# Design review: a minibinder against a death-on-curing family toxin

The starting design is a 68-residue helical minibinder, modelled against a type II toxin-antitoxin system death-on-curing family toxin from Chloroflexota. All structures here are model-generated, and all effects on binding are predicted from them rather than measured.

Target sequence: MSDDPIHYLTPGEIYAAAEEAIGEPMLARELHLVRAAAARPMLFAFGTEAYPTLMEKAAAIMHSVAAHHLFWDGNKRAATRATILFLEKNGYKPTWDAEAIYTFVLEIAQDKHDVPEIAEWLTEHTAPIDAG

Starting binder: NRILTYLVFTLFSKKESIRQAGTKGLTEMHDADPDVIDADVIDVLQEARDKYPSPDLIKLVAKAEAHN

Predicted complex (target, then binder):
Amino acid sequence: MSDDPIHYLTPGEIYAAAEEAIGEPMLARELHLVRAAAARPMLFAFGTEAYPTLMEKAAAIMHSVAAHHLFWDGNKRAATRATILFLEKNGYKPTWDAEAIYTFVLEIAQDKHDVPEIAEWLTEHTAPIDAG
Amino acid sequence: NRILTYLVFTLFSKKESIRQAGTKGLTEMHDADPDVIDADVIDVLQEARDKYPSPDLIKLVAKAEAHN
Repeated sequence: MSDDPIHYLTPGEIYAAAEEAIGEPMLARELHLVRAAAARPMLFAFGTEAYPTLMEKAAAIMHSVAAHHLFWDGNKRAATRATILFLEKNGYKPTWDAEAIYTFVLEIAQDKHDVPEIAEWLTEHTAPIDAG
Repeated sequence: NRILTYLVFTLFSKKESIRQAGTKGLTEMHDADPDVIDADVIDVLQEARDKYPSPDLIKLVAKAEAHN
């Protein structure tokens, strides 16, 4: 894999992805929730990264937006769009169809998947942009 | 603070009119009570200023930085 630096989302980018997904301004519940979602992929525990792989980092974003209810409405679509944005900034594109992602993100919102399970799913449903 | 959070994130809207309204509202909130805009809020305002600069937003960020 590339050793290029990972391009992380900022709080503003998470919000912009949500606004794009919904088509209108969004109401975030609290500033710290959006800041926490942006920071989560960079967390360290016991001297090592809590989410060491790109897909685990993407999964942490997806879980935070979908399951922690960053917005009063539209969290599932916001989570999907923010995850796509993160992956695309880091050289990956989705390969899922609309039904697959809809079902999966709904299950995340219902607390049916943890971060490792989401990372595995993302690995199976994404491809490098250059894989052509 | 719900109103504060809403206004801060409108600064990232693709629609200039929404960004302008947010900057105006935040300026009014800061003028009324500068402590409302703390260091955590300033971090996000700096991001917004860098992405969608405007004279009023640049001025707001500078005033908030000076107070904090």

Binder helix 1 supplies most of the nonpolar contact. Its F9 sits among target P11, Y15, A28, L31 and V34. Around it, T5 lies against target A28, E30 and L31, while R2, Y6 and F12 meet target W72, L27 and G12, respectively.

In the following loop, S13 and the backbone of K14 hydrogen-bond to target E19, and I18 in helix 2 rests on target P25. From helix 3, D40 and D43 form salt bridges with target R35, V44 leans on that same arginine, V41 touches target L31, and E47 reaches target T10 and G12.

## Contacts on helices 3 and 1

The E47Q mutant is one to drop, as it is predicted to bind far worse than the starting design. Binder E47 lies against target T10 and hydrogen-bonds both to it and to the backbone of target G12. With glutamine, the binder has no reliable placement. These target residues sit at the start of a helix, where exposed backbone NH groups probably suit a charged carboxylate better than a neutral amide.

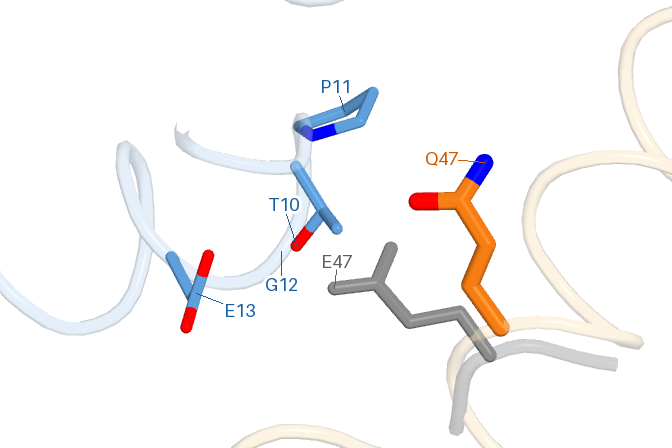
Binder E47Q, with the old side chain in gray, the new one in orange, and target T10, P11, G12 and E13 in blue. Dashes in these pictures mark polar contacts in a single prediction; the text follows the consensus of the predictions, so the two can differ.

The predicted outcome of T5M is a large loss of binding, so the starting design remains the incumbent. The short threonine in helix 1 fits against target A28, E30 and L31, whereas the mutant's docking is uncertain. Methionine may simply be too long for a place where the two chains approach closely.

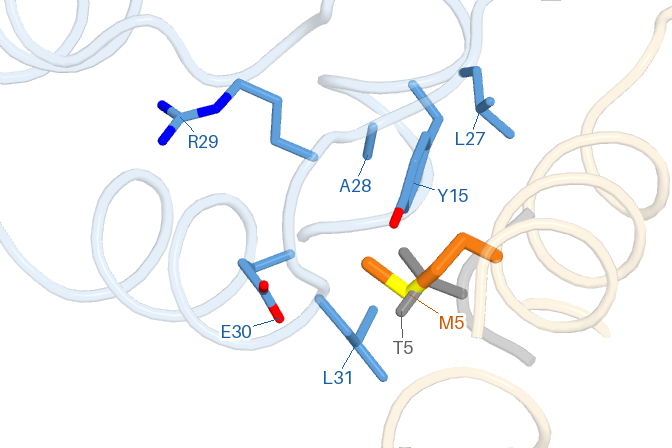
Binder T5M beside target A28, E30, L31 and their neighbours.

## The loop and helix 2

There is reason to expect that S13R makes binding stronger. The loop serine's hydrogen bond to target E19 becomes a salt bridge, and the arginine also lies along target Y15 and P25. Elsewhere, binder V44 picks up target P11. A complementary charge on a long side chain that can also pack plausibly explains the gain, and this mutant becomes the incumbent.

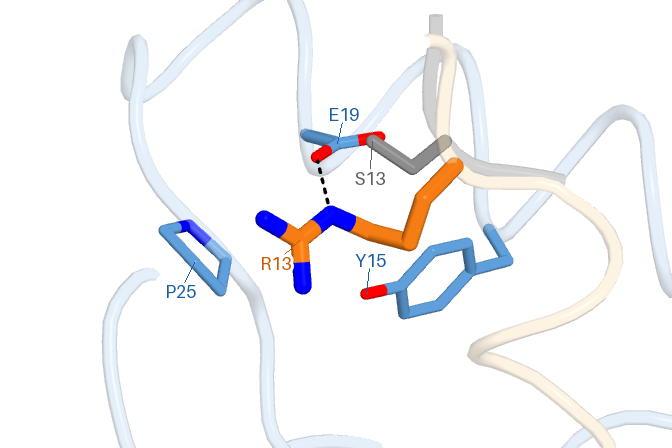
Binder S13R with target Y15, E19 and P25.

The T23V mutant brings no real predicted gain or loss and is not carried forward. Neither threonine nor the similarly shaped valine keeps up contact with the target from this helix 2 position, which fits the lack of effect.

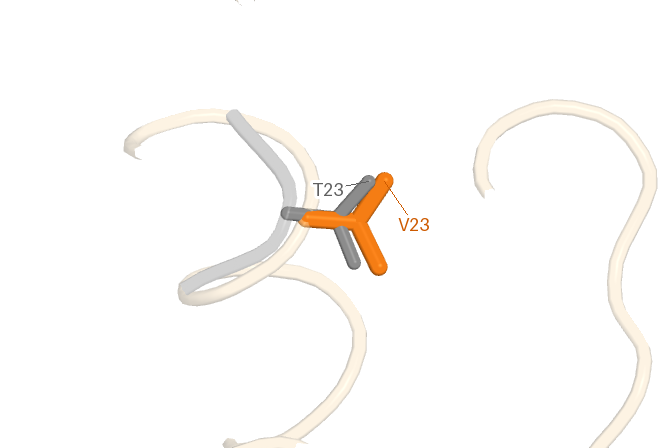
Binder T23V, with no target residue near enough to draw.

## The nonpolar patch under helix 1

For F9L, the computed outcome is a large loss of binding. Binder F9 spans target P11, Y15, A28, L31 and V34, and with leucine the complex has no trustworthy arrangement. Leucine is still nonpolar, so the patch appears to need the reach and flat shape of the ring as well as its hydrophobicity.

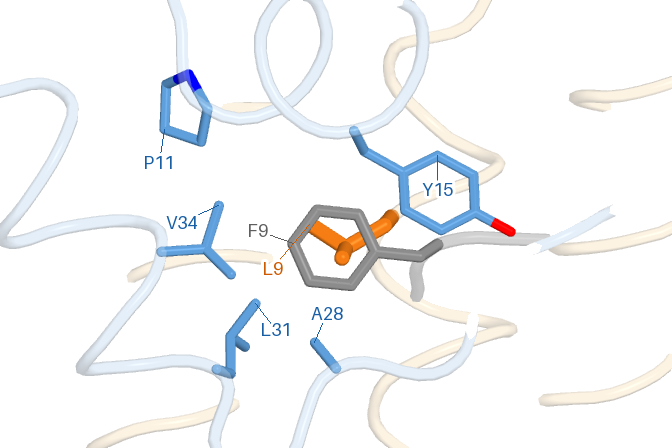
Binder F9L among target P11, Y15, A28, L31 and V34.

## Helix 3 and target R35

D43L is expected to weaken binding, and the incumbent stands. The aspartate pairs with the positive charge of target R35, while leucine only grazes that residue. The binder seems to give up a salt bridge for almost no packing in return.

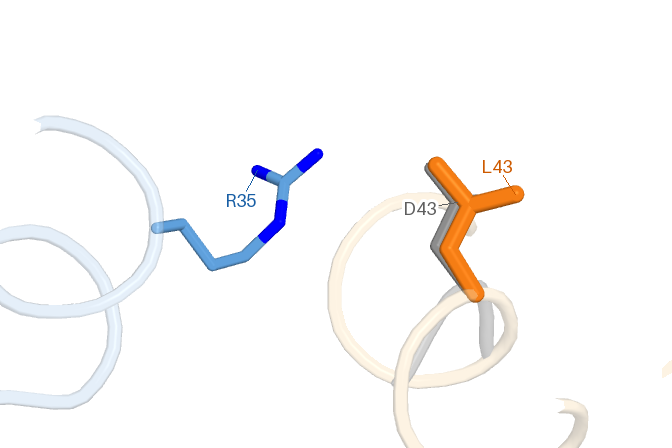
Binder D43L next to target R35.

The D43P mutant is also dropped, with weaker predicted binding. Proline likewise loses the salt bridge and hardly reaches target R35, and binder D40 stops packing against that arginine. Proline may disturb helix 3 too, but the missing charge is the explanation common to both substitutions.

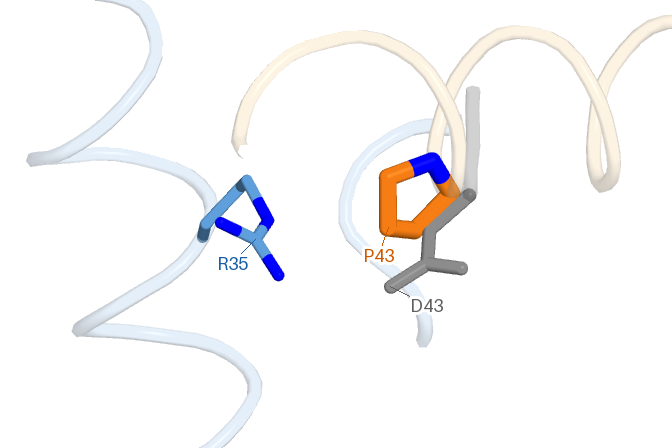
Binder D43P next to target R35.

The modelled outcome of Y6F with V44L is a loss of binding, so the pair is set aside. Binder F6 still meets target L27, and L44 adds target L31 to the valine's contacts with target P11 and R35. Target L31 also gains binder V8 and loses binder V41. These shifts do not clearly explain the loss, and this mutant alone cannot assign it to either substitution.

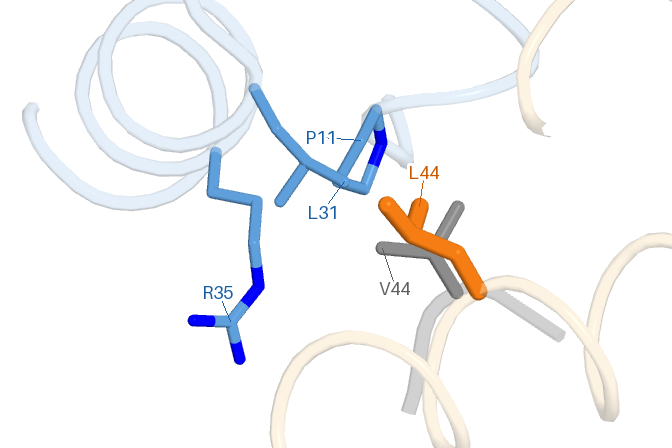
Binder V44L, from the Y6F and V44L mutant, with target P11, L31 and R35.

There is reason to expect weaker binding from V44D. The incumbent's valine sits against target P11 and R35, but the aspartate mutant cannot be placed with confidence. Although an acid might seem a good partner for the arginine, this position probably serves nonpolar packing, where stripping water from a carboxylate is costly.

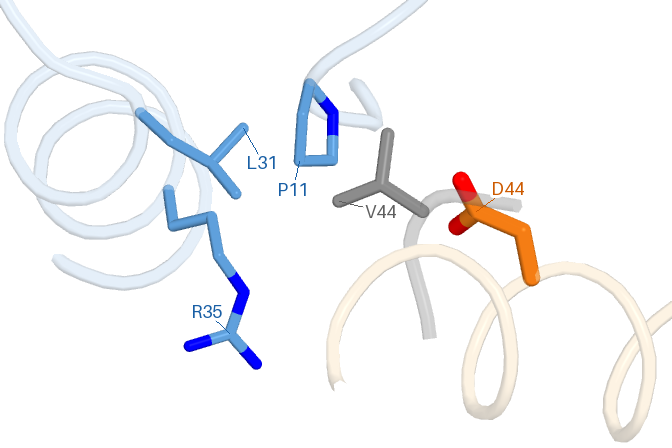
Binder V44D laid onto the incumbent's pose, with target P11, L31 and R35.

## Around target E19 and P25

The mutant combining R13S and G22S is a keeper, predicted to bind far better, and becomes the incumbent. Binder position 13 returns to a hydrogen bond with target E19, giving up the arginine's salt bridge and packing, and V44 loses target P11. S22 in helix 2, like the glycine before it, makes no lasting target contact. However, binder R2 gains target L27, and Y6 gains target P25 and M26.

This design differs from the start only by G22S, so that comparison credits S22 with the advance. Its action appears indirect: replacing a flexible glycine may steady helix 2 or adjust how helix 1 sits. R13 together with S22 remains untested.

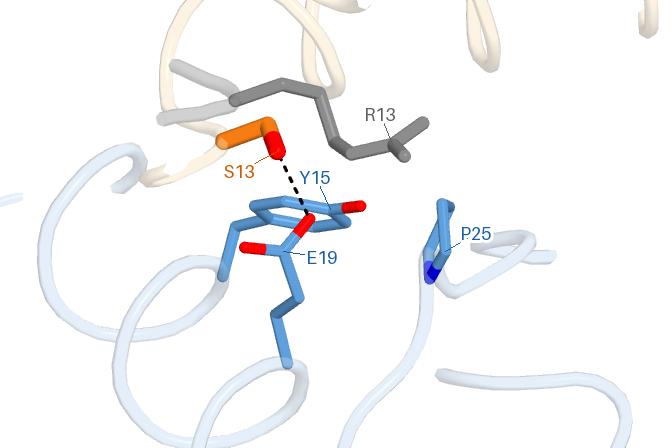
Binder R13S, from the R13S and G22S mutant, with target Y15, E19 and P25.

The predicted outcome of S13D is a large loss of binding. Serine hydrogen-bonds to target E19, whereas aspartate leaves the binder without a dependable docking. Repulsion between two carboxylates is the likely cause, consistent with the site accepting both neutral serine and positive arginine.

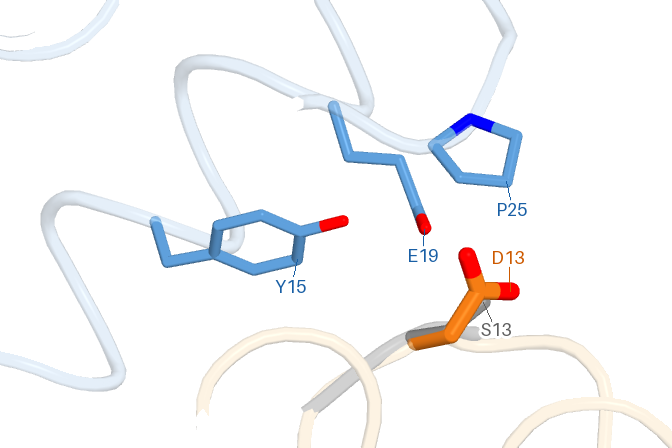
Binder S13D laid onto the incumbent's pose, with target Y15, E19 and P25.

## The aromatic face of helix 1

F12T is expected to make binding much weaker. Binder F12 lies over target G12, and no convincing placement emerges with threonine. Glycine has no side chain, so a broad ring can settle close to the target helix there, covering a surface that a small branched residue probably cannot.

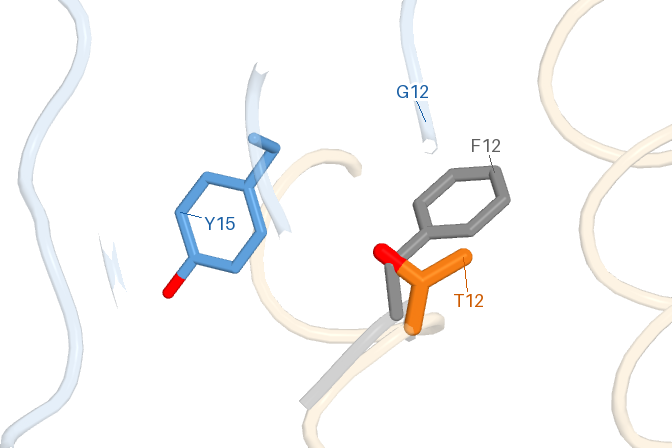
Binder F12T laid onto the incumbent's pose, with target G12 and Y15.

The F12D mutant is another to drop, with far worse computed binding. The ring over target G12 is again removed, and the binding arrangement is again uncertain. Nearby target E13 may repel the aspartate, but since neutral threonine also fares badly, losing the ring is the simpler explanation.

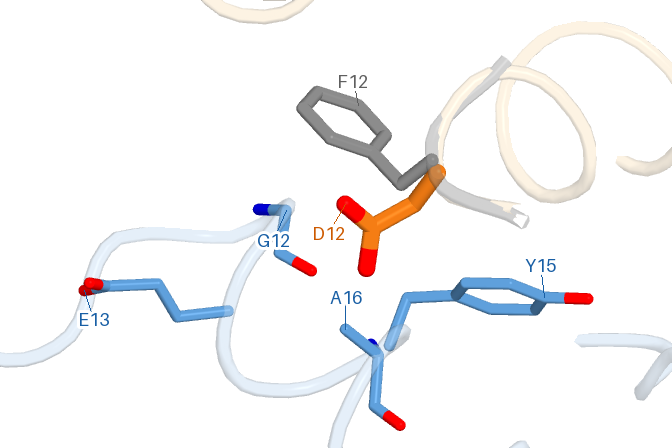
Binder F12D laid onto the incumbent's pose, with target G12, E13, Y15 and A16.

The outcome of F9Y with I18L is a large predicted loss, and neither is retained. Binder Y9 keeps target P11, Y15, L31 and V34 and adds a hydrogen bond to the L31 backbone, but loses target A28. In helix 2, L18 only brushes target P25, where isoleucine rests against it. Binder T5 also loses target L31, and Y6 loses target M26. Accommodating the hydroxyl may displace helix 1, or leucine may fit the proline poorly; the two effects cannot be separated here.

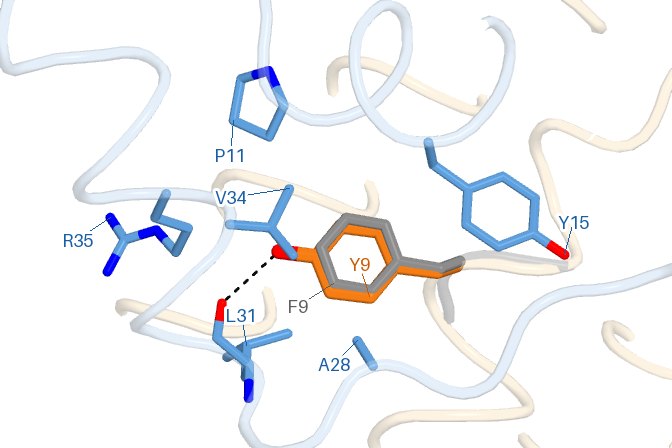
Binder F9Y, from the F9Y and I18L mutant, among target P11, Y15, A28, L31, V34 and R35.

## Helix 3 along target L31 and R35

There is reason to expect that V44L on its own strengthens binding, and it joins the incumbent. Valine touches only target R35 in this background, while the longer leucine also reaches target P11 and L31. That added packing apparently outweighs the contacts lost between binder R2 and target L27, T5 and target E30, and Y6 and target M26. The result casts suspicion on Y6F in the earlier pairing, although that mutant also differs in carrying R13 and G22.

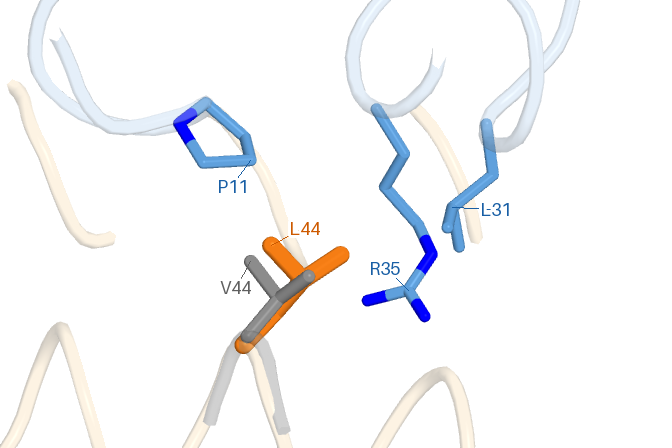
Binder V44L with target P11, L31 and R35.

The K14R and D40E mutant shows no real gain or loss in predicted binding, so the incumbent stays. Binder position 14 bonds to target E19 through its backbone, which arginine preserves. E40 keeps the packing and salt bridge with target R35 and adds contact with target L31. Both substitutions conserve charge and existing interactions, which probably explains the even result.

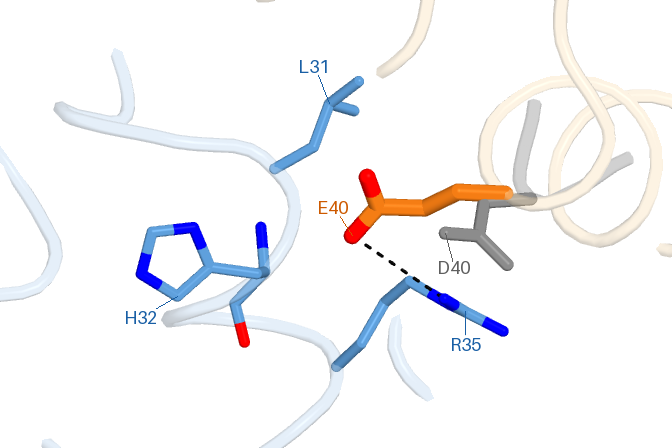
Binder D40E, from the K14R and D40E mutant, with target L31, H32 and R35.

## The interface as a whole

The best design carries G22S and V44L. It is predicted to bind far better than the start, and its interface is modelled with confidence.

Final binder: NRILTYLVFTLFSKKESIRQASTKGLTEMHDADPDVIDADVIDLLQEARDKYPSPDLIKLVAKAEAHN

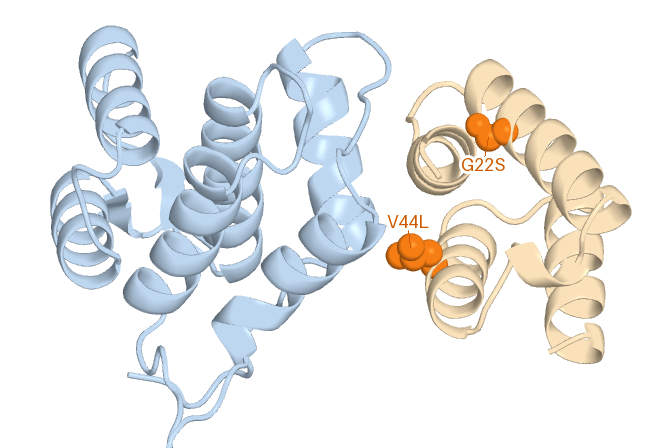
The whole final complex, with the target in pale blue, the binder in pale orange and the side chains that differ from the start as orange spheres.

The predictions favor a nonpolar center with phenylalanine at binder positions 9 and 12, one in the patch around target Y15 and L31 and the other over target G12. Smaller replacements fare badly at both. They also favor compact threonine over methionine at position 5, and leucine at 44 to span target P11, L31 and R35, at least alongside S22. That serine is worth keeping even though it has no steady contact with the target.

Around this center, the predictions favor glutamate at binder position 47 for target T10 and G12, acids at 40 and 43 for target R35, and a hydrogen-bond donor at 13 for target E19, either serine or, in the G22 background, arginine. They argue against aspartate at 13 or 44, against removing the charge at 43 or 47, and against F9Y combined with I18L. Tyrosine remains the safer choice at position 6.